Substitutions in a minibinder against a C4-dicarboxylate transport response regulator

The target is the response regulator of the C4-dicarboxylate transport system from Burkholderiaceae.

Target sequence: MPPLRERREDIVALFEHFMLVAAVRYQRPAPILSELQRQALMQRAWPGNVRELRNAADRLVLGVPEGGTRADALDDSTPLKERMEHYERAVIADTLARTGGAVSQAADLLQVGKATLYDKIKRYGL

Starting binder: NRIIRRQAIYYARRFTRYLRRRPSRRLSPEIREALRYLYEMIRENGDGFTDPRSRRILDELRELLR

In silico complex, binder last:
Amino acid sequence: MPPLRERREDIVALFEHFMLVAAVRYQRPAPILSELQRQALMQRAWPGNVRELRNAADRLVLGVPEGGTRADALDDSTPLKERMEHYERAVIADTLARTGGAVSQAADLLQVGKATLYDKIKRYGL
Amino acid sequence: NRIIRRQAIYYARRFTRYLRRRPSRRLSPEIREALRYLYEMIRENGDGFTDPRSRRILDELRELLR
Repeated sequence: MPPLRERREDIVALFEHFMLVAAVRYQRPAPILSELQRQALMQRAWPGNVRELRNAADRLVLGVPEGGTRADALDDSTPLKERMEHYERAVIADTLARTGGAVSQAADLLQVGKATLYDKIKRYGL
Repeated sequence: NRIIRRQAIYYARRFTRYLRRRPSRRLSPEIREALRYLYEMIRENGDGFTDPRSRRILDELRELLR
């Protein structure tokens, strides 16, 4: 089997799967990845291949961030628009996870129009 | 666990959407194992057969495993 660096398109799908497996094992909800996190996963070398990918997913679900930092945290120099979009995406992603991807129900919970929510889901890669 | 079941459905929808859009149709052994895991997990968690969302995703997973 080729190393993950030669099949980068599979990395995010496998990582999300391993997060779900870890969520079952540890009885903890898996987080929803941001687009930045997905790109970072695809850009890593993964010298330990699938085993390393699985271990990284375990760590994320257990709440042990890589390098001891909040990977999706924004610093104070980040433009306001970017910071606001980050938080909006996080809220929408969390709501979608709680509703199992049911956009109508998520729109009701967020008190936004269904069409508006569909546009944001597409825009944010959710 | 209800939260984990909802996440399984959410991730299954993302997984199938990804596979339908990727350039290669070839499924690595790891991807096939992941599809099988998702299928069994959603099926095992009770009312998936009577719930339209769960039934639809189970059908999609079965088709991809074909």

Every structure and outcome here is a computed prediction, and nothing comes from a binding measurement.

Round 1 combines p.Arg6Tyr, p.Arg22Asp and p.Tyr37Phe in the binder, and scores below the starting design, which remains the baseline. Arg6 gives up its backbone hydrogen bond to target Arg98, and Arg22 its salt bridge to target Asp10, though binder Arg25 picks up that partner. Phe37 keeps target His17 and Val21 and adds Leu20. The lost polar contacts may matter, but no single substitution can be blamed.

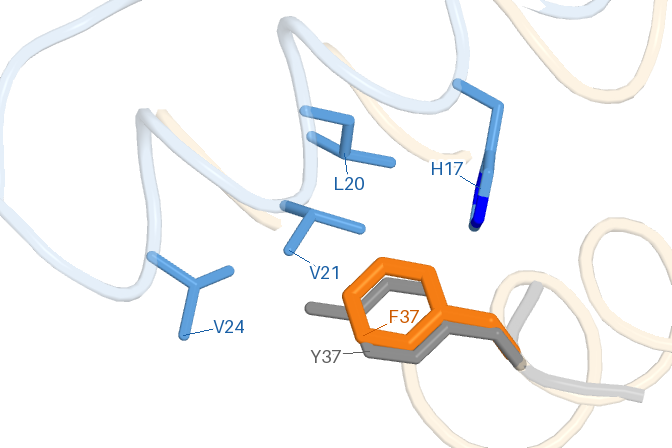
p.Tyr37Phe with target His17, Leu20, Val21 and Val24, the old binder overlaid on the new pose, with the old side chain gray, the new orange and target residues blue. Here and below, any dashes link polar atoms that lie close in one sampled model; only those that persist from model to model count as bonds in the text.

Round 2 is p.Tyr10Phe, and the predicted effect is negative. The first-helix ring still lies against target Ile32 and Gly100, and adds Gly101. Further along, binder Arg14 stops packing on target Glu16, and binder Tyr18 loses part of its hold on target Asp10. Removing the hydroxyl may subtly reseat the helix.

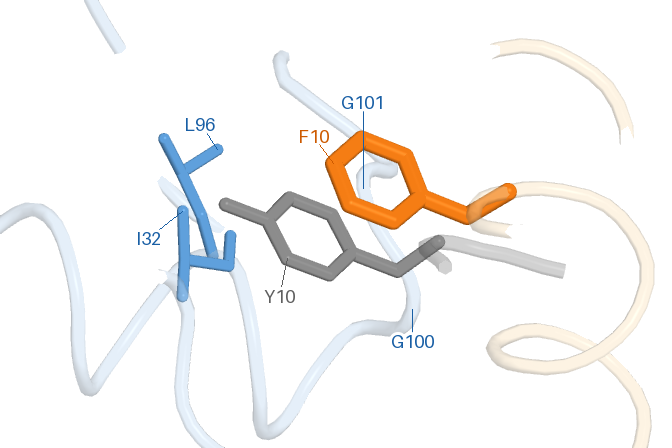
p.Tyr10Phe with target Ile32, Leu96, Gly100 and Gly101.

In round 3, p.Leu35Val scores level with the baseline and is not kept. Neither side chain at this second-helix position makes lasting contact with the target, so shortening it presumably costs little.

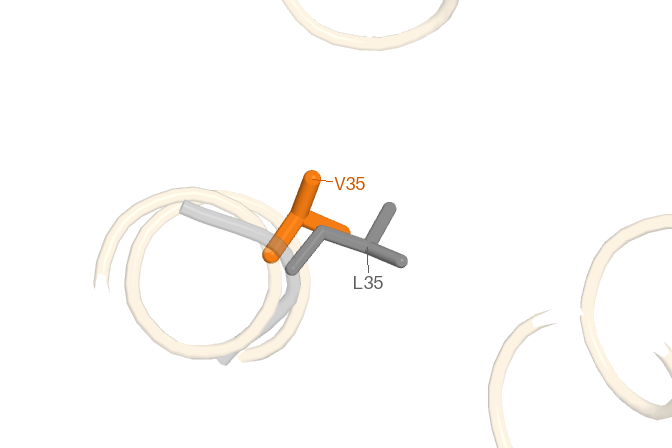
p.Leu35Val, with no target residue near enough to draw.

Round 4 brings p.Arg22Gln, with no appreciable predicted effect. This loop residue trades its salt bridge to target Asp10 for a glancing touch on Glu9. The bridge seems dispensable, at least with a neutral replacement. Arg22 stays.

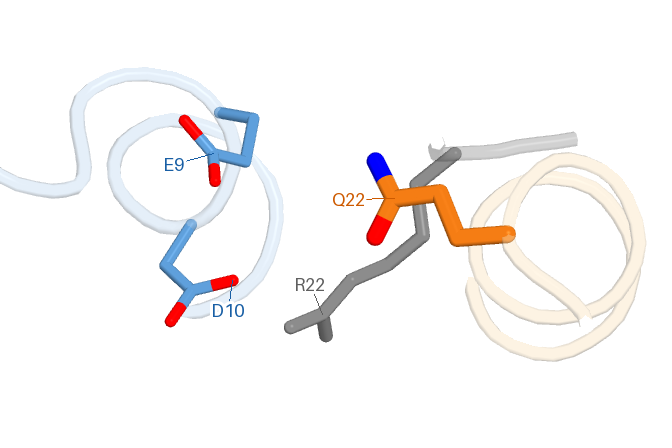
p.Arg22Gln with target Glu9 and Asp10.

In round 5, p.Glu30Ser is computed to be unfavorable. Near the start of the second helix, Glu30 forms a salt bridge with target Arg7 and packs against Leu14 and Val50. Serine only grazes them, probably because it lacks both the charge and the reach.

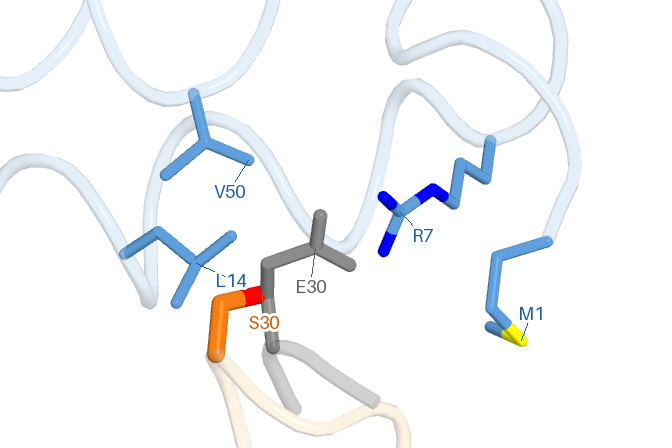
p.Glu30Ser with target Met1, Arg7, Leu14 and Val50.

Round 6 joins p.Tyr11His, p.Glu30Asp and p.Tyr37Phe, and scores about the same as the baseline, which stands. The pose shifts. His11 packs on target Glu16 and Leu20, but lacks tyrosine's contact with Met19 and its hydrogen bond to the Pro31 backbone. Asp30 retains the bridge to target Arg7, while Phe37 extends to target Leu20 and Val24. Gains and losses may be cancelling.

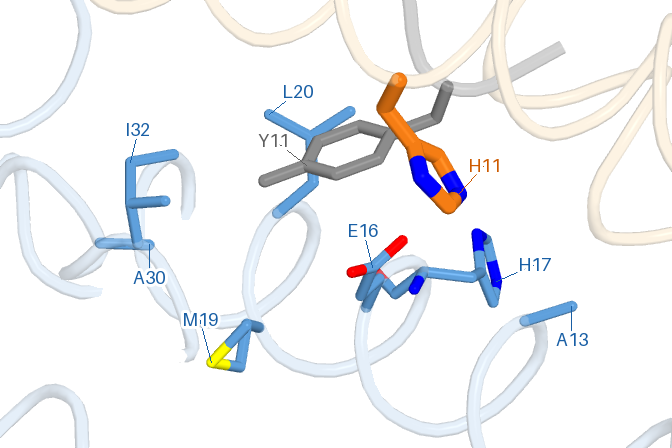
p.Tyr11His with nearby target residues including Glu16, Met19 and Leu20.

With p.Ile31Leu in round 7, the design is more likely to bind, by the model, and becomes the baseline. Both isomers pack on target Leu14, and binder Met41 actually loses target Val24, so the contacts do not explain the gain. Leucine's shape or its stronger preference for helices might.

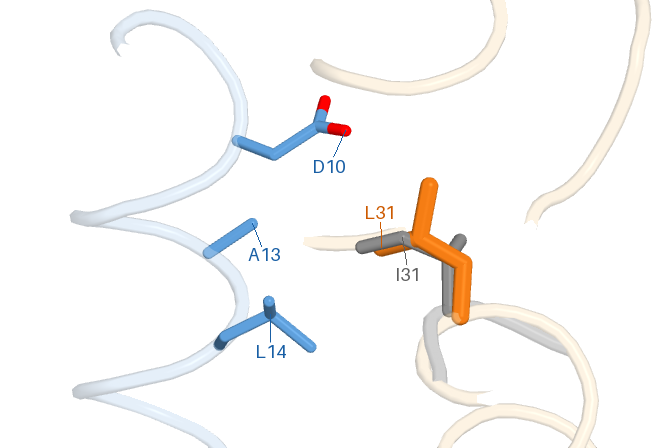
p.Ile31Leu with target Asp10, Ala13 and Leu14.

Round 8, p.Met41Lys, has a negative predicted effect. Met41 in the second helix rests on target Leu20, whereas lysine moves to Val24. Binder Ala8 also loses target Leu20, although binder Tyr37 gains it. A charged tip is probably a poor match for this hydrophobic patch.

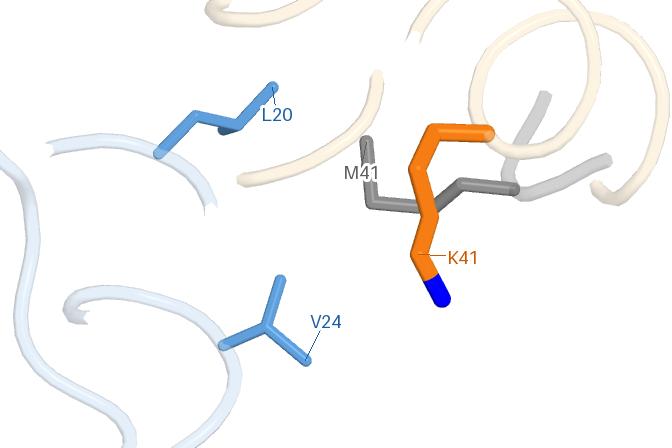
p.Met41Lys with target Leu20 and Val24.

Round 9 tests p.Gln7Asn, which scores below the baseline. The shorter first-helix amide still hydrogen bonds to the backbone of target Ala30, but no longer packs on Pro29 and Ala30. Binder Tyr11 also slips off target Leu20. Glutamine's extra methylene seems to let it pack and bond at once.

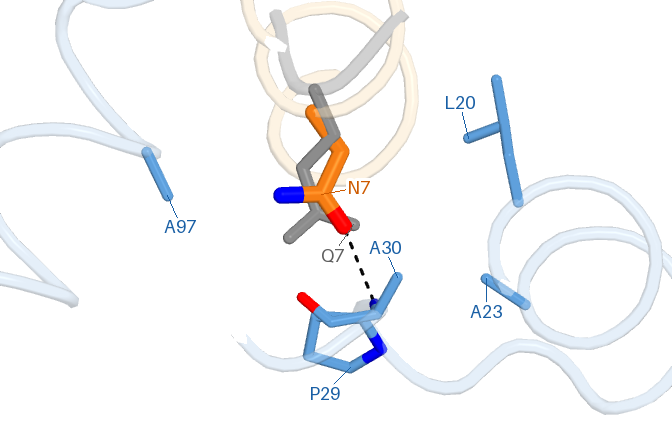
p.Gln7Asn with target residues including Pro29 and Ala30.

In round 10, p.Ala8Ile is computed to be favorable and is carried forward. Alanine in the first helix touches target Leu20, while isoleucine spans Leu20 and Val24. Binder Ile4 gains target Ala23, and binder Met41 moves from target Leu20 to Val24. The larger side chain likely fills spare room over the hydrophobic patch.

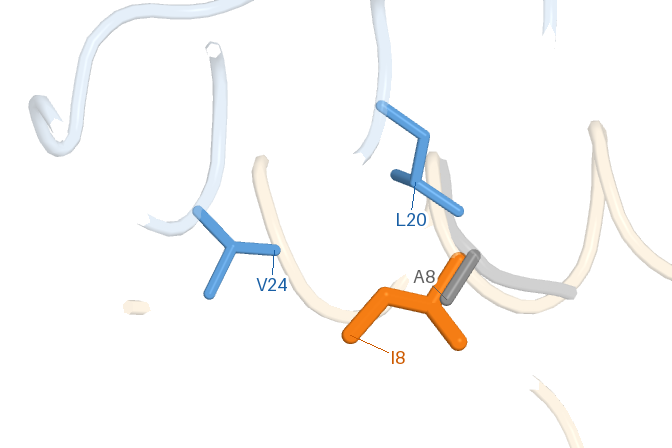
p.Ala8Ile with target Leu20 and Val24, the old binder overlaid on the new pose.

Round 11 reverses a charge with p.Arg53Glu, and the prediction hardly moves. This third-helix arginine touches target Ala102 in the starting design, but has no persistent partner in the current baseline. Nor does glutamate, which may explain the indifference. Arg53 is retained.

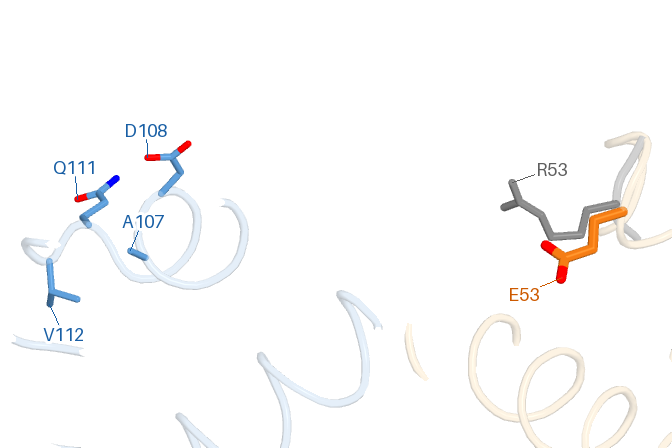
p.Arg53Glu with target Ala107, Asp108, Gln111 and Val112.

For p.Tyr37Arg in round 12, the predicted effect is neutral, and the baseline stays. Arginine keeps target His17 but lets go of Val21, while binder Met41 gains target Val21 and Leu20. That neighbor may compensate, and an aromatic ring appears optional here.

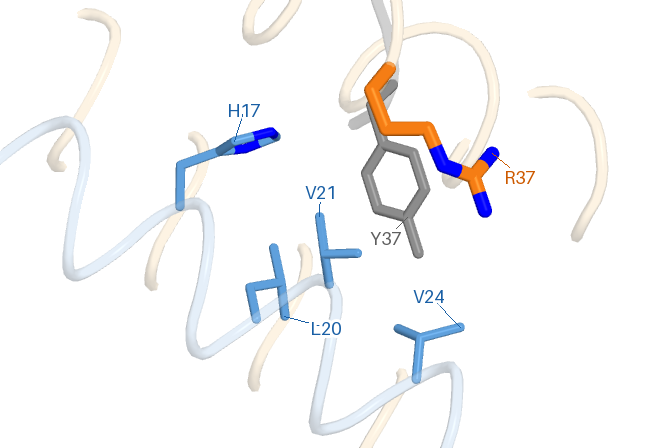
p.Tyr37Arg with target His17, Leu20, Val21 and Val24.

Round 13 is p.Tyr11Leu, and the design is much less likely to bind, by the model. From the first helix, Tyr11 covers target Glu16, Met19 and Leu20 and hydrogen bonds to the Pro31 backbone. Leucine keeps only Glu16 and Leu20. The pose shifts, and binder Ile4, Ile8 and Arg14 all lose packing. Histidine gave up Met19 and the hydrogen bond too, without an overall penalty in round 6, so a flat ring may be what counts, though its companion substitutions could have masked a cost.

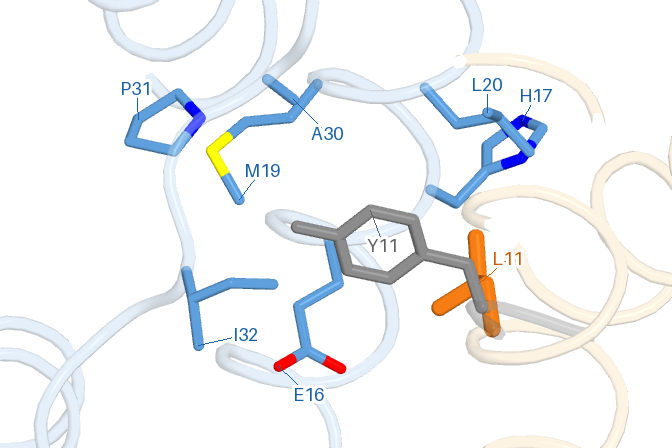
p.Tyr11Leu with target residues including Glu16, Met19, Leu20 and Pro31.

Round 14 combines p.Glu30Asp, p.Leu38His and p.Thr50Phe. The predicted effect is positive, and all three enter the baseline. Asp30 keeps target Arg7 and Leu14, exchanging Val50 for Met1. In the second helix, Leu38 only brushes target Leu20, whereas His38 hydrogen bonds to target His17. Binder loop position 50 has no stable contact before or after. Binder Ile4 gains target Arg28 and Pro29, while binder Ile8 loses target Leu20. The new hydrogen bond is a plausible contributor, but the credit cannot be divided.

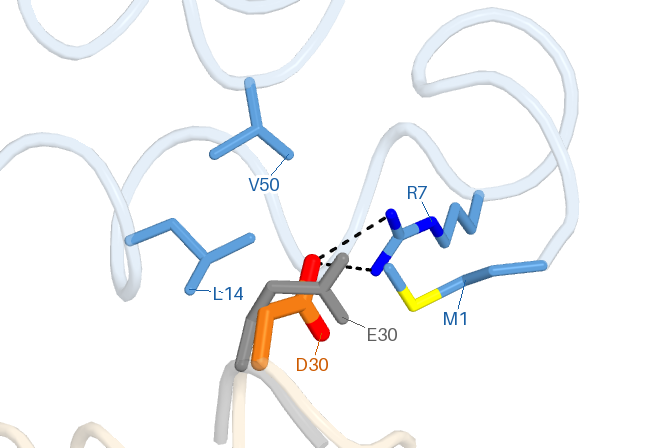
p.Glu30Asp with target Met1, Arg7, Leu14 and Val50.

In round 15, p.Ser28Glu scores on a par with the baseline and is left out. The loop serine hydrogen bonds to target Arg7. Glutamate instead packs against target Pro2 and Arg7 without forming a salt bridge, apparently an even trade.

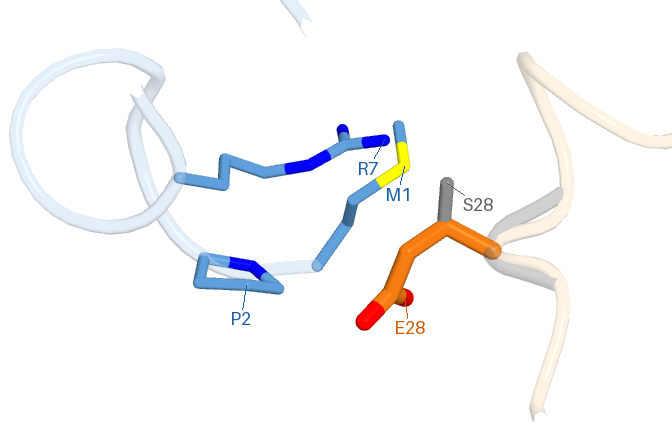
p.Ser28Glu with target Met1, Pro2 and Arg7, the old binder overlaid on the new pose.

Round 16 groups p.Tyr11Leu, p.Tyr18Leu and p.Leu58Ala, and scores far below the baseline. Leu11 retains only target Leu20. In the same helix, Tyr18 hydrogen bonds to target Asp10 and the backbones of Glu9 and Asp10, which leucine cannot do with its side chain; it packs on Val12, Ala13 and Glu16 instead. Binder position 58 makes no lasting target contact either way. Since p.Tyr11Leu is very unfavorable alone, the cost of the others is unresolved.

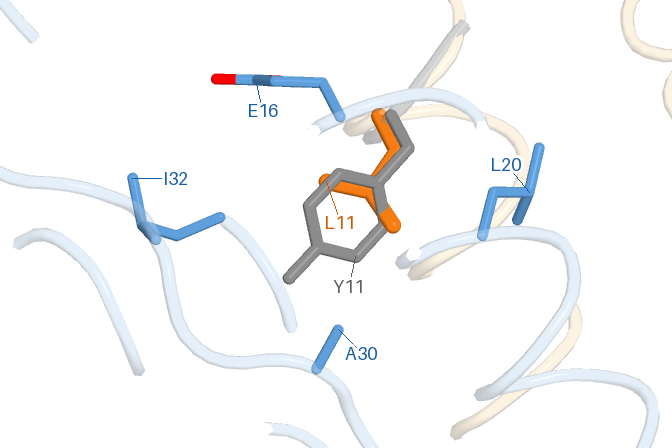
p.Tyr11Leu with target Glu16, Leu20, Ala30 and Ile32, the old binder overlaid on the new pose.

Round 17, p.Asp51Gly, is computed to make little difference and is not adopted. Neither residue in this binder loop engages the target consistently.

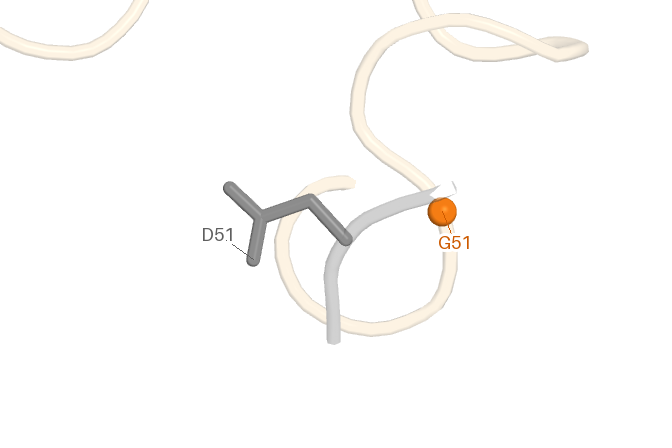
p.Asp51Gly, the old binder overlaid on the new pose, with no target residue near enough to draw.

The best design is the round 14 baseline, carrying p.Ala8Ile, p.Glu30Asp, p.Ile31Leu, p.Leu38His and p.Thr50Phe. It scores far above the start, and its interface is predicted with confidence.

Final binder: NRIIRRQIIYYARRFTRYLRRRPSRRLSPDLREALRYHYEMIRENGDGFFDPRSRRILDELRELLR

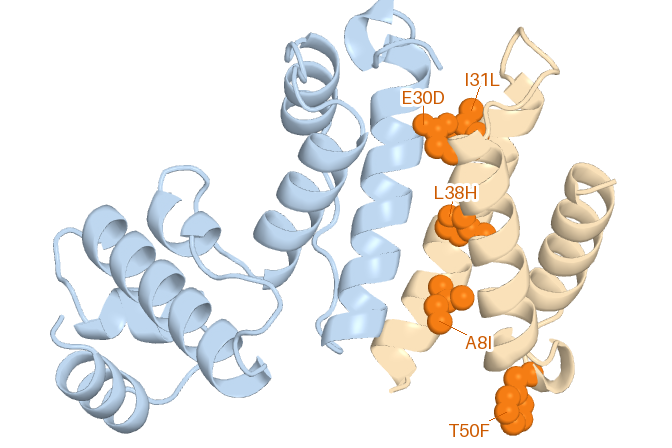
The final complex, with the target pale blue, the binder pale orange and side chains that differ from the start as orange spheres.

The predictions favor a binder whose first two helices cover the target's hydrophobic Leu20, Val21 and Val24, with isoleucine at binder positions 4 and 8 and methionine at 41. In the first helix they favor Gln7 for its reach to target Pro29 and Ala30, Tyr10 against target Ile32, and above all a ring at 11, where tyrosine reaches target Met19 and Pro31. Binder Tyr18 supplies hydrogen bonds around target Asp10, though it is never tested alone. In the second helix they favor an acid at 30 facing target Arg7 and leucine at 31 against target Leu14. Binder His38 pairing with target His17 is supported only as part of a combination.

Binder positions 22, 28, 35, 37, 51 and 53 tolerate the single substitutions tried. The predictions argue against asparagine at 7, phenylalanine at 10, serine at 30, lysine at 41 and, most strongly, leucine at 11.